User: The target is the addiction module toxin RelE from Coriobacteriia.

Target sequence: MPSVELRIADEFVEALAEVYSEHVLAGIEMALNSLKLFPESGSPRVRQSLIARYGEGLRQLVVSHFVIVYRYRSNTVDALALVYGPTIV

Starting antibody Fv, numbered sequentially along each chain: VH: QVQLVQSGAEVKKPGSSVKVSCKASGLTFTYSSMHWVRQAPGQGLEWIGVIYPRDGDTAYNQKFKGRATITADKSTSTAYMELSSLRSEDTAVYYCARNFYIAGVPLWKDNVWGQGTLVTVSS VL: QIQLTQSPSSLSASVGDRVTITCSASSSIDDLYWYQQKPGKAPKAWIYKASRLQSGVPSRFSGSGSGTDYTLTISSLQPEDFATYYCQQYSNDRWTFGGGTKVEIK

Backbone model:
Amino acid sequence: MPSVELRIADEFVEALAEVYSEHVLAGIEMALNSLKLFPESGSPRVRQSLIARYGEGLRQLVVSHFVIVYRYRSNTVDALALVYGPTIV
Amino acid sequence: QVQLVQSGAEVKKPGSSVKVSCKASGLTFTYSSMHWVRQAPGQGLEWIGVIYPRDGDTAYNQKFKGRATITADKSTSTAYMELSSLRSEDTAVYYCARNFYIAGVPLWKDNVWGQGTLVTVSS
Amino acid sequence: QIQLTQSPSSLSASVGDRVTITCSASSSIDDLYWYQQKPGKAPKAWIYKASRLQSGVPSRFSGSGSGTDYTLTISSLQPEDFATYYCQQYSNDRWTFGGGTKVEIK
């Protein structure tokens, strides 16, 4: 059974470590795991500032007040950044 | 403030058991890897095992398999290590240590250790 | 099972000296971690991912290496740096420590 590989960037994990709500962490974990089944479920409408920083082919998925920025290619999801939604212009 | 506070020193007879506690505060205990490491007097660091409180999974150094039991209580944010059939060679300071851990990924940037618990095994 | 060999096991040095400690892995590893331990105290995380200093670690410390060969360097030894340093690697849930390097005052 083919499965999507999930790779999580160091920057992403460092951002997660600053989230003190275990409920929010559980939601983010569930969202990451869902991307292994539904890698194209995130919106391809990603801000230009994120594209400039992380490159093309991005998708985003909103969980609570956070946005998971990721890329799906070649059966691999790269979770690139976790950003706090109110600070995204 | 992030802190791991361990139970007090213990003096034990050979053949008995010891259970050391490690209470965490200021951190997301469910999203942790909780390690146990010991250090005999004048010696280096020896890894005993790990527990992941989120799902209760454990792994052990084979040297301690069958004698060491690592558990966690999410409701009290406390990890435990029990070592049975104690011998004089088990005399050591026992440490707990924690990394933030989520989705299979540990983070060493936030690594923290407890103060240590001296366990003395003597006749 | 990966083994870590630290060298030297001990050294004596003076304040101001440049000190280099090595850690060699029995096979290639992705990342190496360093701890500082003073007598009677728990180890403290010191360097992570081979070269990244933990918060509060003085800039006179540096780490480098990849594959099997890693180093911790203190550019100008200070009185508070006299301690034992351990390297550590992580794989398959397991922690493996080097034997330690004790840095003593000459």
């Amino acid at each position: 059974m083919p499965s999507v590989e999930l790779r999580i960037a160091d920057e992403f994990v460092e951002a997660l470590a600053e989230v003190y709500s275990e409920h929010v962490l559980a939601g983010i974990e569930m969202a990451l795991n869902s991307l292994k089944l539904f890698p194209e479920s995130g919106s391809p409408r990603v801000r230009q500032s994120l594209i400039a920083r992380y490159g093309e082919g991005l998708r985003q998925l909103v969980v609570s007040h956070f946005v998971i920025v990721y890329r799906y290619r070649s059966n691999t999801v790269d979770a690139l950044a976790l950003v706090y939604g109110p600070t995204i212009v | 403030q992030v802190q791991l506070v361990q139970s007090g020193a213990e003096v034990k007879k050979p053949g008995s058991s010891v259970k050391v506690s490690c209470k965490a505060s200021g951190l997301t205990f469910t999203y942790s890897s909780m390690h146990w490491v010991r250090q005999a007097p004048g010696q280096g660091l020896e890894w005993i095992g790990v527990i992941y409180p989120r799902d209760g999974d454990t792994a052990y150094n084979q040297k301690f398999k069958g004698r060491a039991t690592i558990t966690a209580d999410k409701s009290t944010s406390t990890a435990y290590m029990e070592l049975s059939s104690l011998r004089s060679e088990d005399t050591a300071v026992y440490y707990c240590a924690r990394n933030f851990y989520i989705a299979g990924v540990p983070l060493w940037k936030d690594n923290v250790w407890g103060q240590g618990t001296l366990v003395t095994v003597s006749s | 099972q990966i083994q870590l060999t630290q060298s030297p096991s001990s050294l004596s040095a003076s304040v101001g000296d440049r000190v280099t400690i090595t850690c060699s892995a029995s096979s290639s590893i992705d990342d190496l971690y360093w701890y500082q331990q003073k007598p009677g105290k728990a180890p403290k995380a010191w360097i992570y991912k081979a070269s990244r200093l933990q918060s509060g670690v003085p800039s006179r410390f540096s780490g480098s290496g990849s594959g099997t060969d890693y180093t911790l360097t203190i550019s100008s030894l200070q009185p508070e740096d006299f301690a034992t340093y351990y390297c550590q690697q992580y794989s398959n849930d397991r922690w493996t420590f080097g034997g330690g390097t004790k840095v003593e005052i000459k």

Reply: All structures and binding outcomes here are computed predictions, and none comes from an assay.

User: What does VH A103M do?

Reply: VH Ala103, in CDR-H3, grazes target Ile8, Glu29 and Leu32. The swap is a large predicted loss against the start, which remains the reference. Methionine presses against those residues and target Leu16, but the binder shifts and VH Thr28 loses its contacts. The extra bulk may be hard to accommodate in this setting.

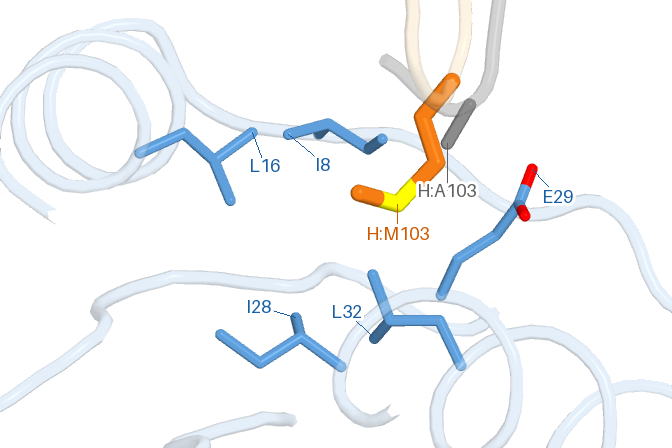
VH A103M near target Ile8, Leu16, Glu29 and Leu32, with the old side chain gray, the new one orange and target residues blue. Dashes in these pictures mark polar contacts in a single prediction; the discussion ignores those that don't recur across predictions.

User: And VH I102N?

Reply: VH Ile102 rests on target Leu16, Leu25 and Glu29. This variant is far less likely to bind, by the model. No reliable pose emerges, but a polar amide probably suits the leucine surface poorly.

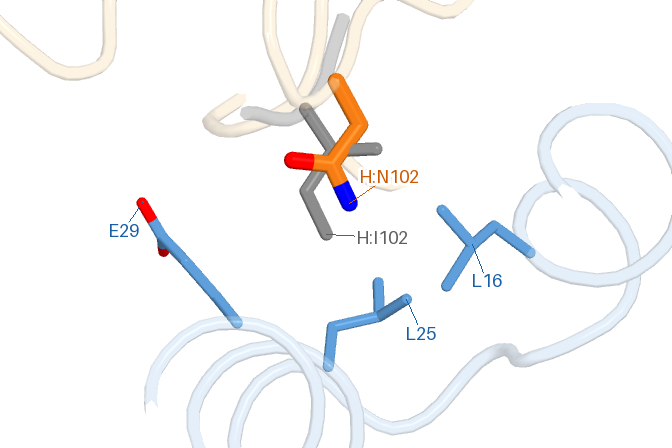
VH I102N with target Leu16, Leu25 and Glu29.

User: What about VH G26A+T28G+R54Y?

Reply: In CDR-H1, VH Gly26 has no stable contact, and VH Thr28 lies against target Tyr20, Glu22 and Leu25. VH Arg54, in CDR-H2, forms a salt bridge with target Glu29. Predicted binding is about unchanged, so the reference stays. In a shifted pose, the alanine brushes target Glu22, the new glycine's backbone hydrogen-bonds to it, and the tyrosine leans on target Glu29. These contacts may offset those lost.

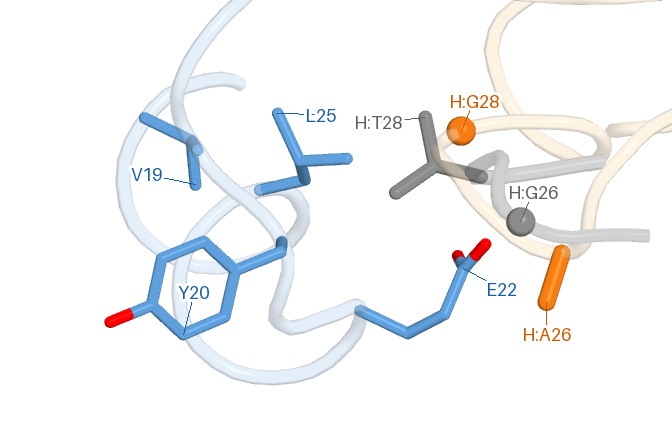
VH G26A+T28G with target Val19, Tyr20, Glu22 and Leu25.

User: How does VH T28E+R54E fare?

Reply: VH Thr28 sits by target Glu22, and VH Arg54 pairs with target Glu29. The predicted effect is strongly negative. There is no dependable pose to inspect, though repulsion is plausible, since each swap puts an acid near a target glutamate.

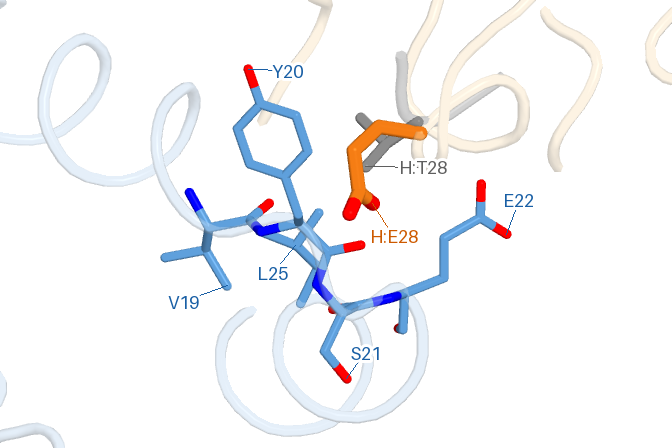
VH T28E, laid onto the reference pose, near target Tyr20, Glu22 and Leu25.

User: What happens with VH T30L+I102F?

Reply: VH Thr30 hydrogen-bonds to target Glu22 through backbone and side chain, while VH Ile102 meets target Leu16, Leu25 and Glu29. Predicted binding is improved, and this variant becomes the reference. Leucine keeps the backbone bond and lies against target Glu22. Phenylalanine retains the isoleucine's contacts and adds target Ile28 and Leu32. Fuller coverage of this hydrophobic helical surface is a likely reason, although neither swap is tested alone.

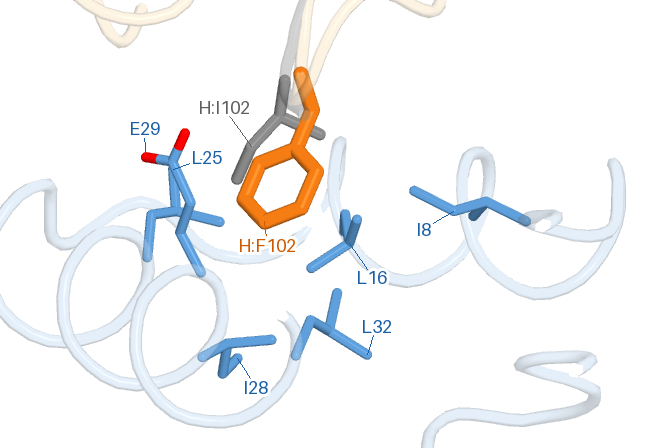
VH I102F with target Ile8, Leu16, Leu25, Ile28, Glu29 and Leu32.

User: And VH D110S?

Reply: VH Asp110, in CDR-H3, only skims target Ala17. The predicted effect is neutral, and the swap is not kept. Serine makes no lasting contact, suggesting that this position contributes little directly.

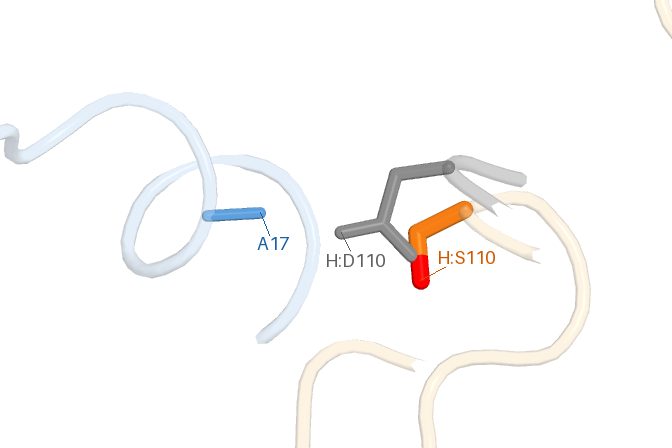
VH D110S with target Ala17.

User: What does VH Y31W+F100V+A103S do?

Reply: VH Tyr31 touches target Glu22 and Leu25 and hydrogen-bonds to target Glu29 and the Ala26 backbone. VH Phe100 covers target Val13, Leu16, Ala17 and Leu25, and VH Ala103 grazes target Ile8 and Glu29. The combination is predicted to weaken binding. Tryptophan keeps a bond to target Glu29, and serine bonds to target Glu29, Asn33 and Lys36, but valine has no stable contact in the shifted pose. Losing the phenyl ring's hydrophobic coverage may outweigh the new bonds.

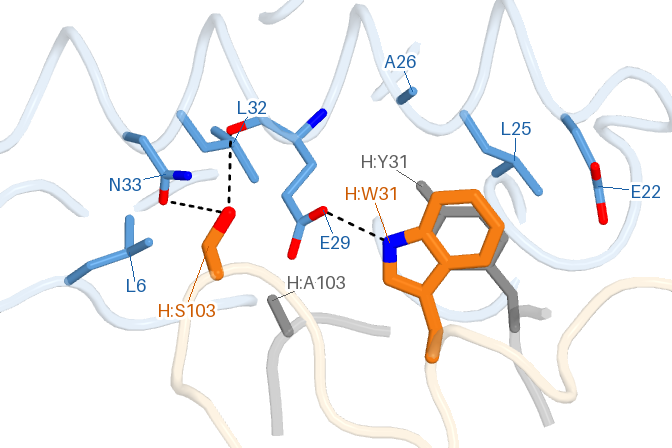
VH Y31W+A103S with target Glu22, Leu25, Ala26, Glu29, Leu32 and Asn33.

User: What about VH F29R?

Reply: VH Phe29, in CDR-H1, offers only a backbone hydrogen bond to target Glu22. The swap is a predicted gain and joins the reference. Arginine hydrogen-bonds to the backbone of target Ala17 and Val19 and lies along target Tyr20 and Leu25. Its long side chain probably suits the carbonyls exposed where the target helix gives way to a loop. The pose also moves, costing VH Thr28 its contacts while giving VH Ala103 backbone bonds to target Glu29 and Lys36.

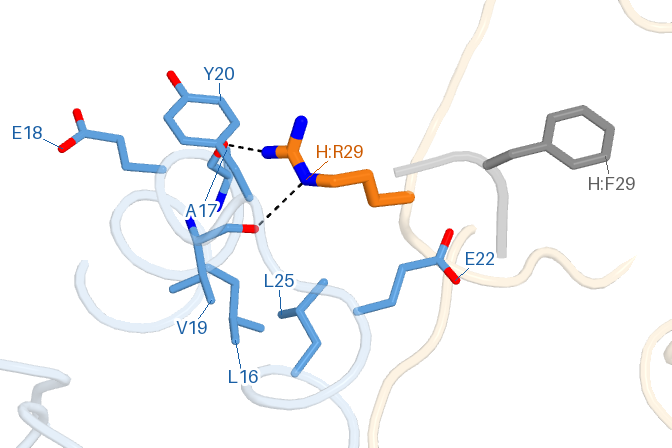
VH F29R with target Ala17, Val19, Tyr20, Glu22 and Leu25.

User: How does VH R29G+V105T fare?

Reply: VH Arg29 holds that helix end and loop, while VH Val105, in CDR-H3, meets target strand residues Leu6 and Ile8. Predicted binding is reduced. Glycine makes no stable contact, and threonine keeps only target Ile8. Both the missing hydrogen bonds and the more polar side chain on the strand could contribute.

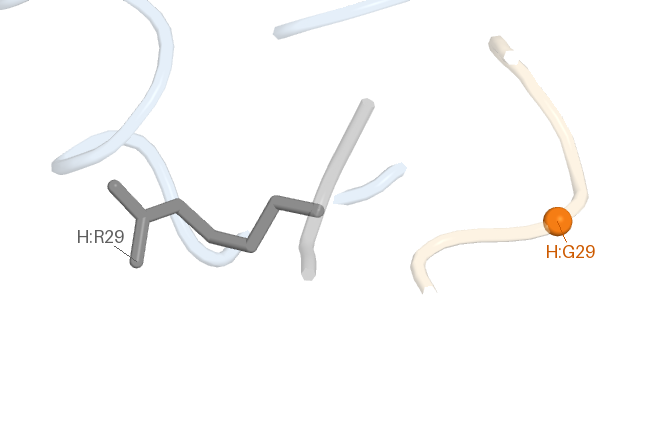
VH R29G, with the old binder laid onto the new pose and no target residue close enough to draw.

User: And VH L107Y + VL Y48K + VL R52N?

Reply: VH Leu107 touches target Val13. Target Asp10 takes a hydrogen bond from framework residue VL Tyr48 and a salt bridge from VL Arg52 in CDR-L2. The result is a large predicted loss. The new tyrosine merely brushes target Ile8, and neither new VL residue holds the target. VH Lys109 also loses its bridge to target Glu14, so poorer pairing with these acids may be responsible.

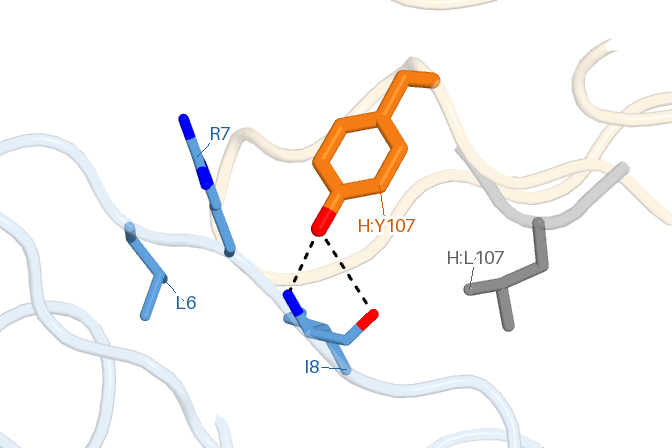
VH L107Y, with the old binder laid onto the new pose, near target Leu6, Arg7 and Ile8.

User: What happens with VH R29V+K109E?

Reply: VH Arg29 bonds to the backbone of target Ala17 and Val19, and VH Lys109 pairs with target Glu14. By the model, this variant is much less likely to bind. The pose shifts, valine finds no stable partner, and glutamate lands against target Val13 and the like-charged Asp10. Lost bonds and repulsion probably combine.

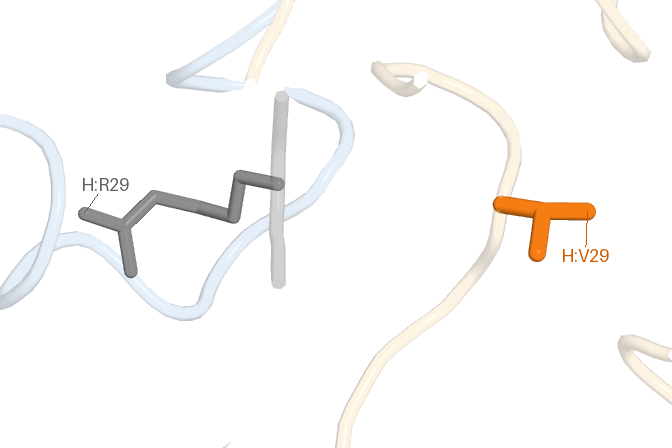
VH R29V, with the old binder laid onto the new pose and no target residue near enough to show.

User: What does VH A103I do?

Reply: VH Ala103 now touches target Leu32 and bonds through its backbone to target Glu29 and Lys36. Predicted binding is sharply reduced. Isoleucine contacts target Ile8 and Glu29, but the pose moves and those backbone bonds disappear. A side chain that branches so close to the backbone may fit poorly here.

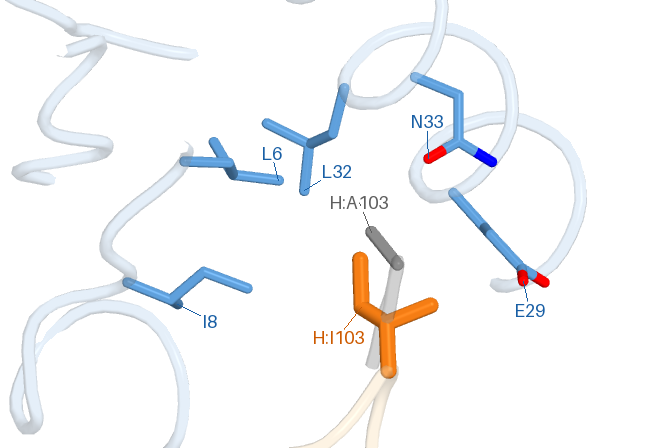
VH A103I with target Leu6, Ile8, Glu29, Leu32 and Asn33.

User: And VH A103L + VH P106I + VL D30S?

Reply: VH Ala103 has the same contacts, VH Pro106 has no stable ones, and VL Asp30, in CDR-L1, sits near the like-charged target Glu5. The predicted effect is negative. Leucine reaches target Ile8, Glu29 and Leu32 without the backbone bonds, and the other new residues stay unengaged. As with isoleucine, the pose shifts and VH Phe102 and VH Val105 each give up some contact with the target strand, which may outweigh any relief from repulsion.

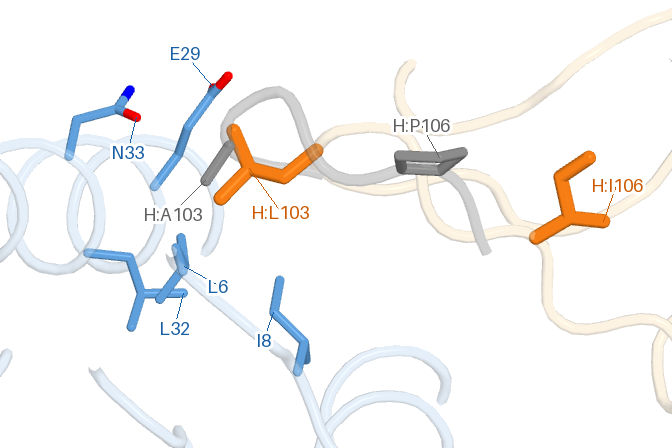
VH A103L+P106I with target Leu6, Ile8, Glu29, Leu32 and Asn33.

User: What about VH R54E+V105I?

Reply: VH Arg54 bridges to target Glu29, and VH Val105 rests on target Leu6 and Ile8. The pair is predicted to weaken binding greatly. Isoleucine preserves the strand contacts, whereas glutamate loses the bridge, making charge reversal the likelier cause. Tyrosine at VH position 54 is tolerated in an earlier combination, so adding an acid may matter more than losing the bridge.

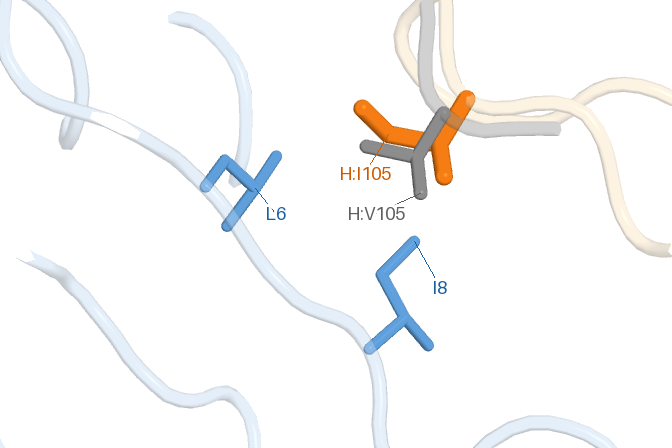
VH V105I with target Leu6 and Ile8.

User: How does VH R29F + VH N111D + VL I29V fare?

Reply: VH Arg29 engages target Ala17, Val19, Tyr20 and Leu25, while VH Asn111 and VL Ile29 have no lasting contacts. This is a large predicted loss. The pose shifts, phenylalanine only grazes target Glu22, and the other two positions remain unengaged. That fits an important role for the arginine, though the other swaps could act indirectly.

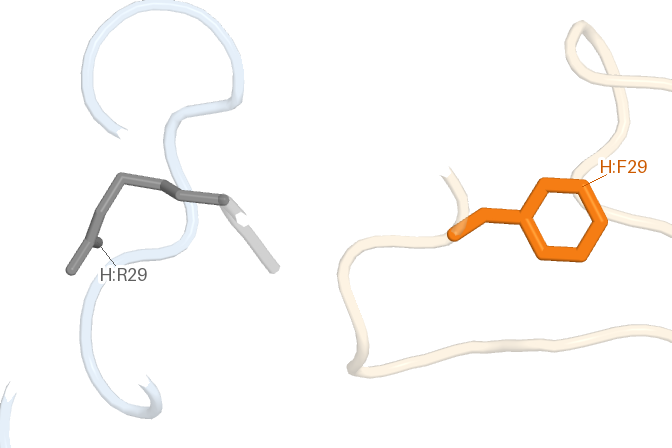
VH R29F, with the old binder laid onto the new pose and no target residue within drawing range.

User: What happens with VH A103M+L107D+D110S?

Reply: VH Ala103 bonds to target Glu29 and Lys36 and touches target Leu32. VH Leu107 meets target Val13, and VH Asp110 has no stable contact. The variant is more likely to bind, by the model, and becomes the reference. In a shifted pose, methionine spans target Leu6, Ile8, Glu29 and Leu32, while serine stays unengaged. The new aspartate lies against the like-charged target Glu14, which loses its bridge to VH Lys109, so the contacts there do not explain the gain.

Flexible methionine may fill the space between strand and helix. Yet alone in the starting design it is a large predicted loss, so any benefit seems to depend on the earlier or accompanying swaps.

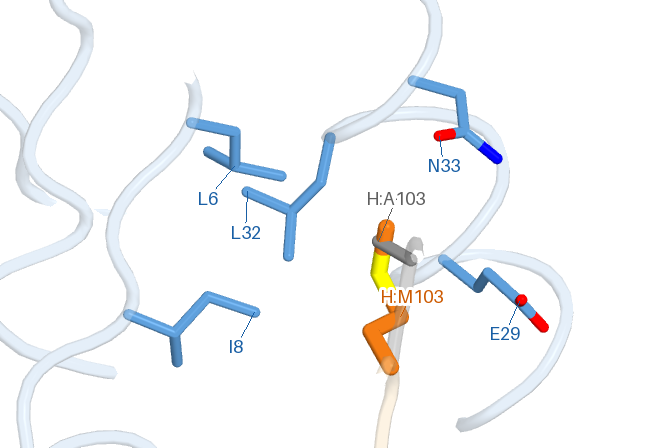
VH A103M with target Leu6, Ile8, Glu29, Leu32 and Asn33.

User: And VH K109N?

Reply: VH Lys109 now only skims target Glu14. Predicted binding is essentially unchanged, and the reference stays. Asparagine has no stable contact, which probably costs little with the salt bridge already gone.

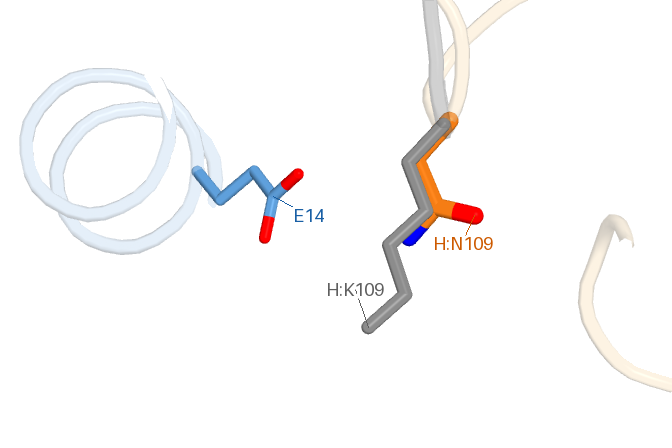
VH K109N with target Glu14.

User: What does VL Y48F do?

Reply: VL Tyr48 lightly touches target Glu14 in this pose. The predicted effect is neutral, so tyrosine is retained. Phenylalanine makes the same faint contact, suggesting that the hydroxyl is dispensable here.

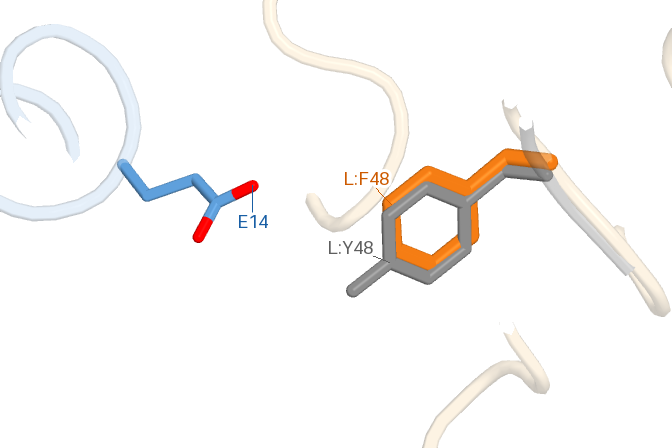
VL Y48F with target Glu14.

User: Which design is best overall?

Reply: The best carries VH F29R+T30L+I102F+A103M+L107D+D110S. Its predicted binding is greatly improved over the start, and its interface is modelled with confidence.

Its sequence is: VH: QVQLVQSGAEVKKPGSSVKVSCKASGLTRLYSSMHWVRQAPGQGLEWIGVIYPRDGDTAYNQKFKGRATITADKSTSTAYMELSSLRSEDTAVYYCARNFYFMGVPDWKSNVWGQGTLVTVSS VL: QIQLTQSPSSLSASVGDRVTITCSASSSIDDLYWYQQKPGKAPKAWIYKASRLQSGVPSRFSGSGSGTDYTLTISSLQPEDFATYYCQQYSNDRWTFGGGTKVEIK

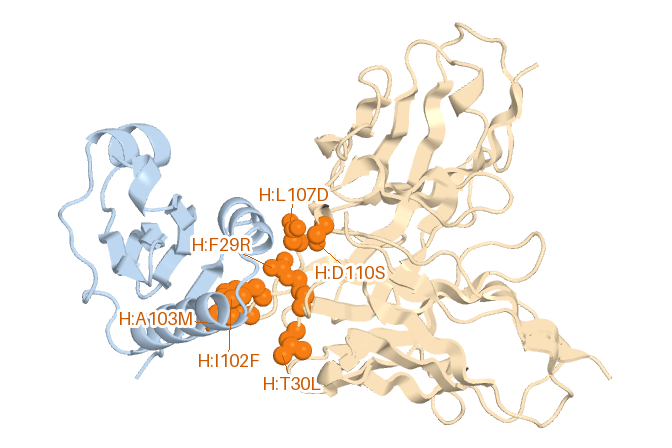
The whole final complex, with the target pale blue, the binder pale orange and side chains that differ from the start as orange spheres.

User: What does this target want from a binder?

Reply: The predictions favor a hydrophobic CDR-H3 across the target's helices and strand. Aromatic VH Phe100 covers target Val13, Leu16, Ala17 and Leu25, and VH Phe102 reaches target Ile8, Leu16, Ile28 and Leu32. Aliphatic VH Val105 meets target Ile8 and Val13. VH position 103 suits alanine or, with suitable surrounding swaps, methionine.

Around that core, they favor hydrogen-bond donors and positive charges. VH Arg29 holds the backbone of target Ala17 and Val19, VH Tyr31 and VH Arg54 engage target Glu29, and VL Lys49 pairs with target Asp10. The backbone of VH Leu30 bonds to target Glu22.

They disfavor asparagine at VH 102 and isoleucine at VH 103. Combined swaps also argue against shrinking VH Phe100, removing VH Arg29, using leucine at VH 103, or placing an acid at VH 54 opposite target Glu29. Extra contacts at one position are no guarantee of a predicted gain, because a shift in pose can cost others.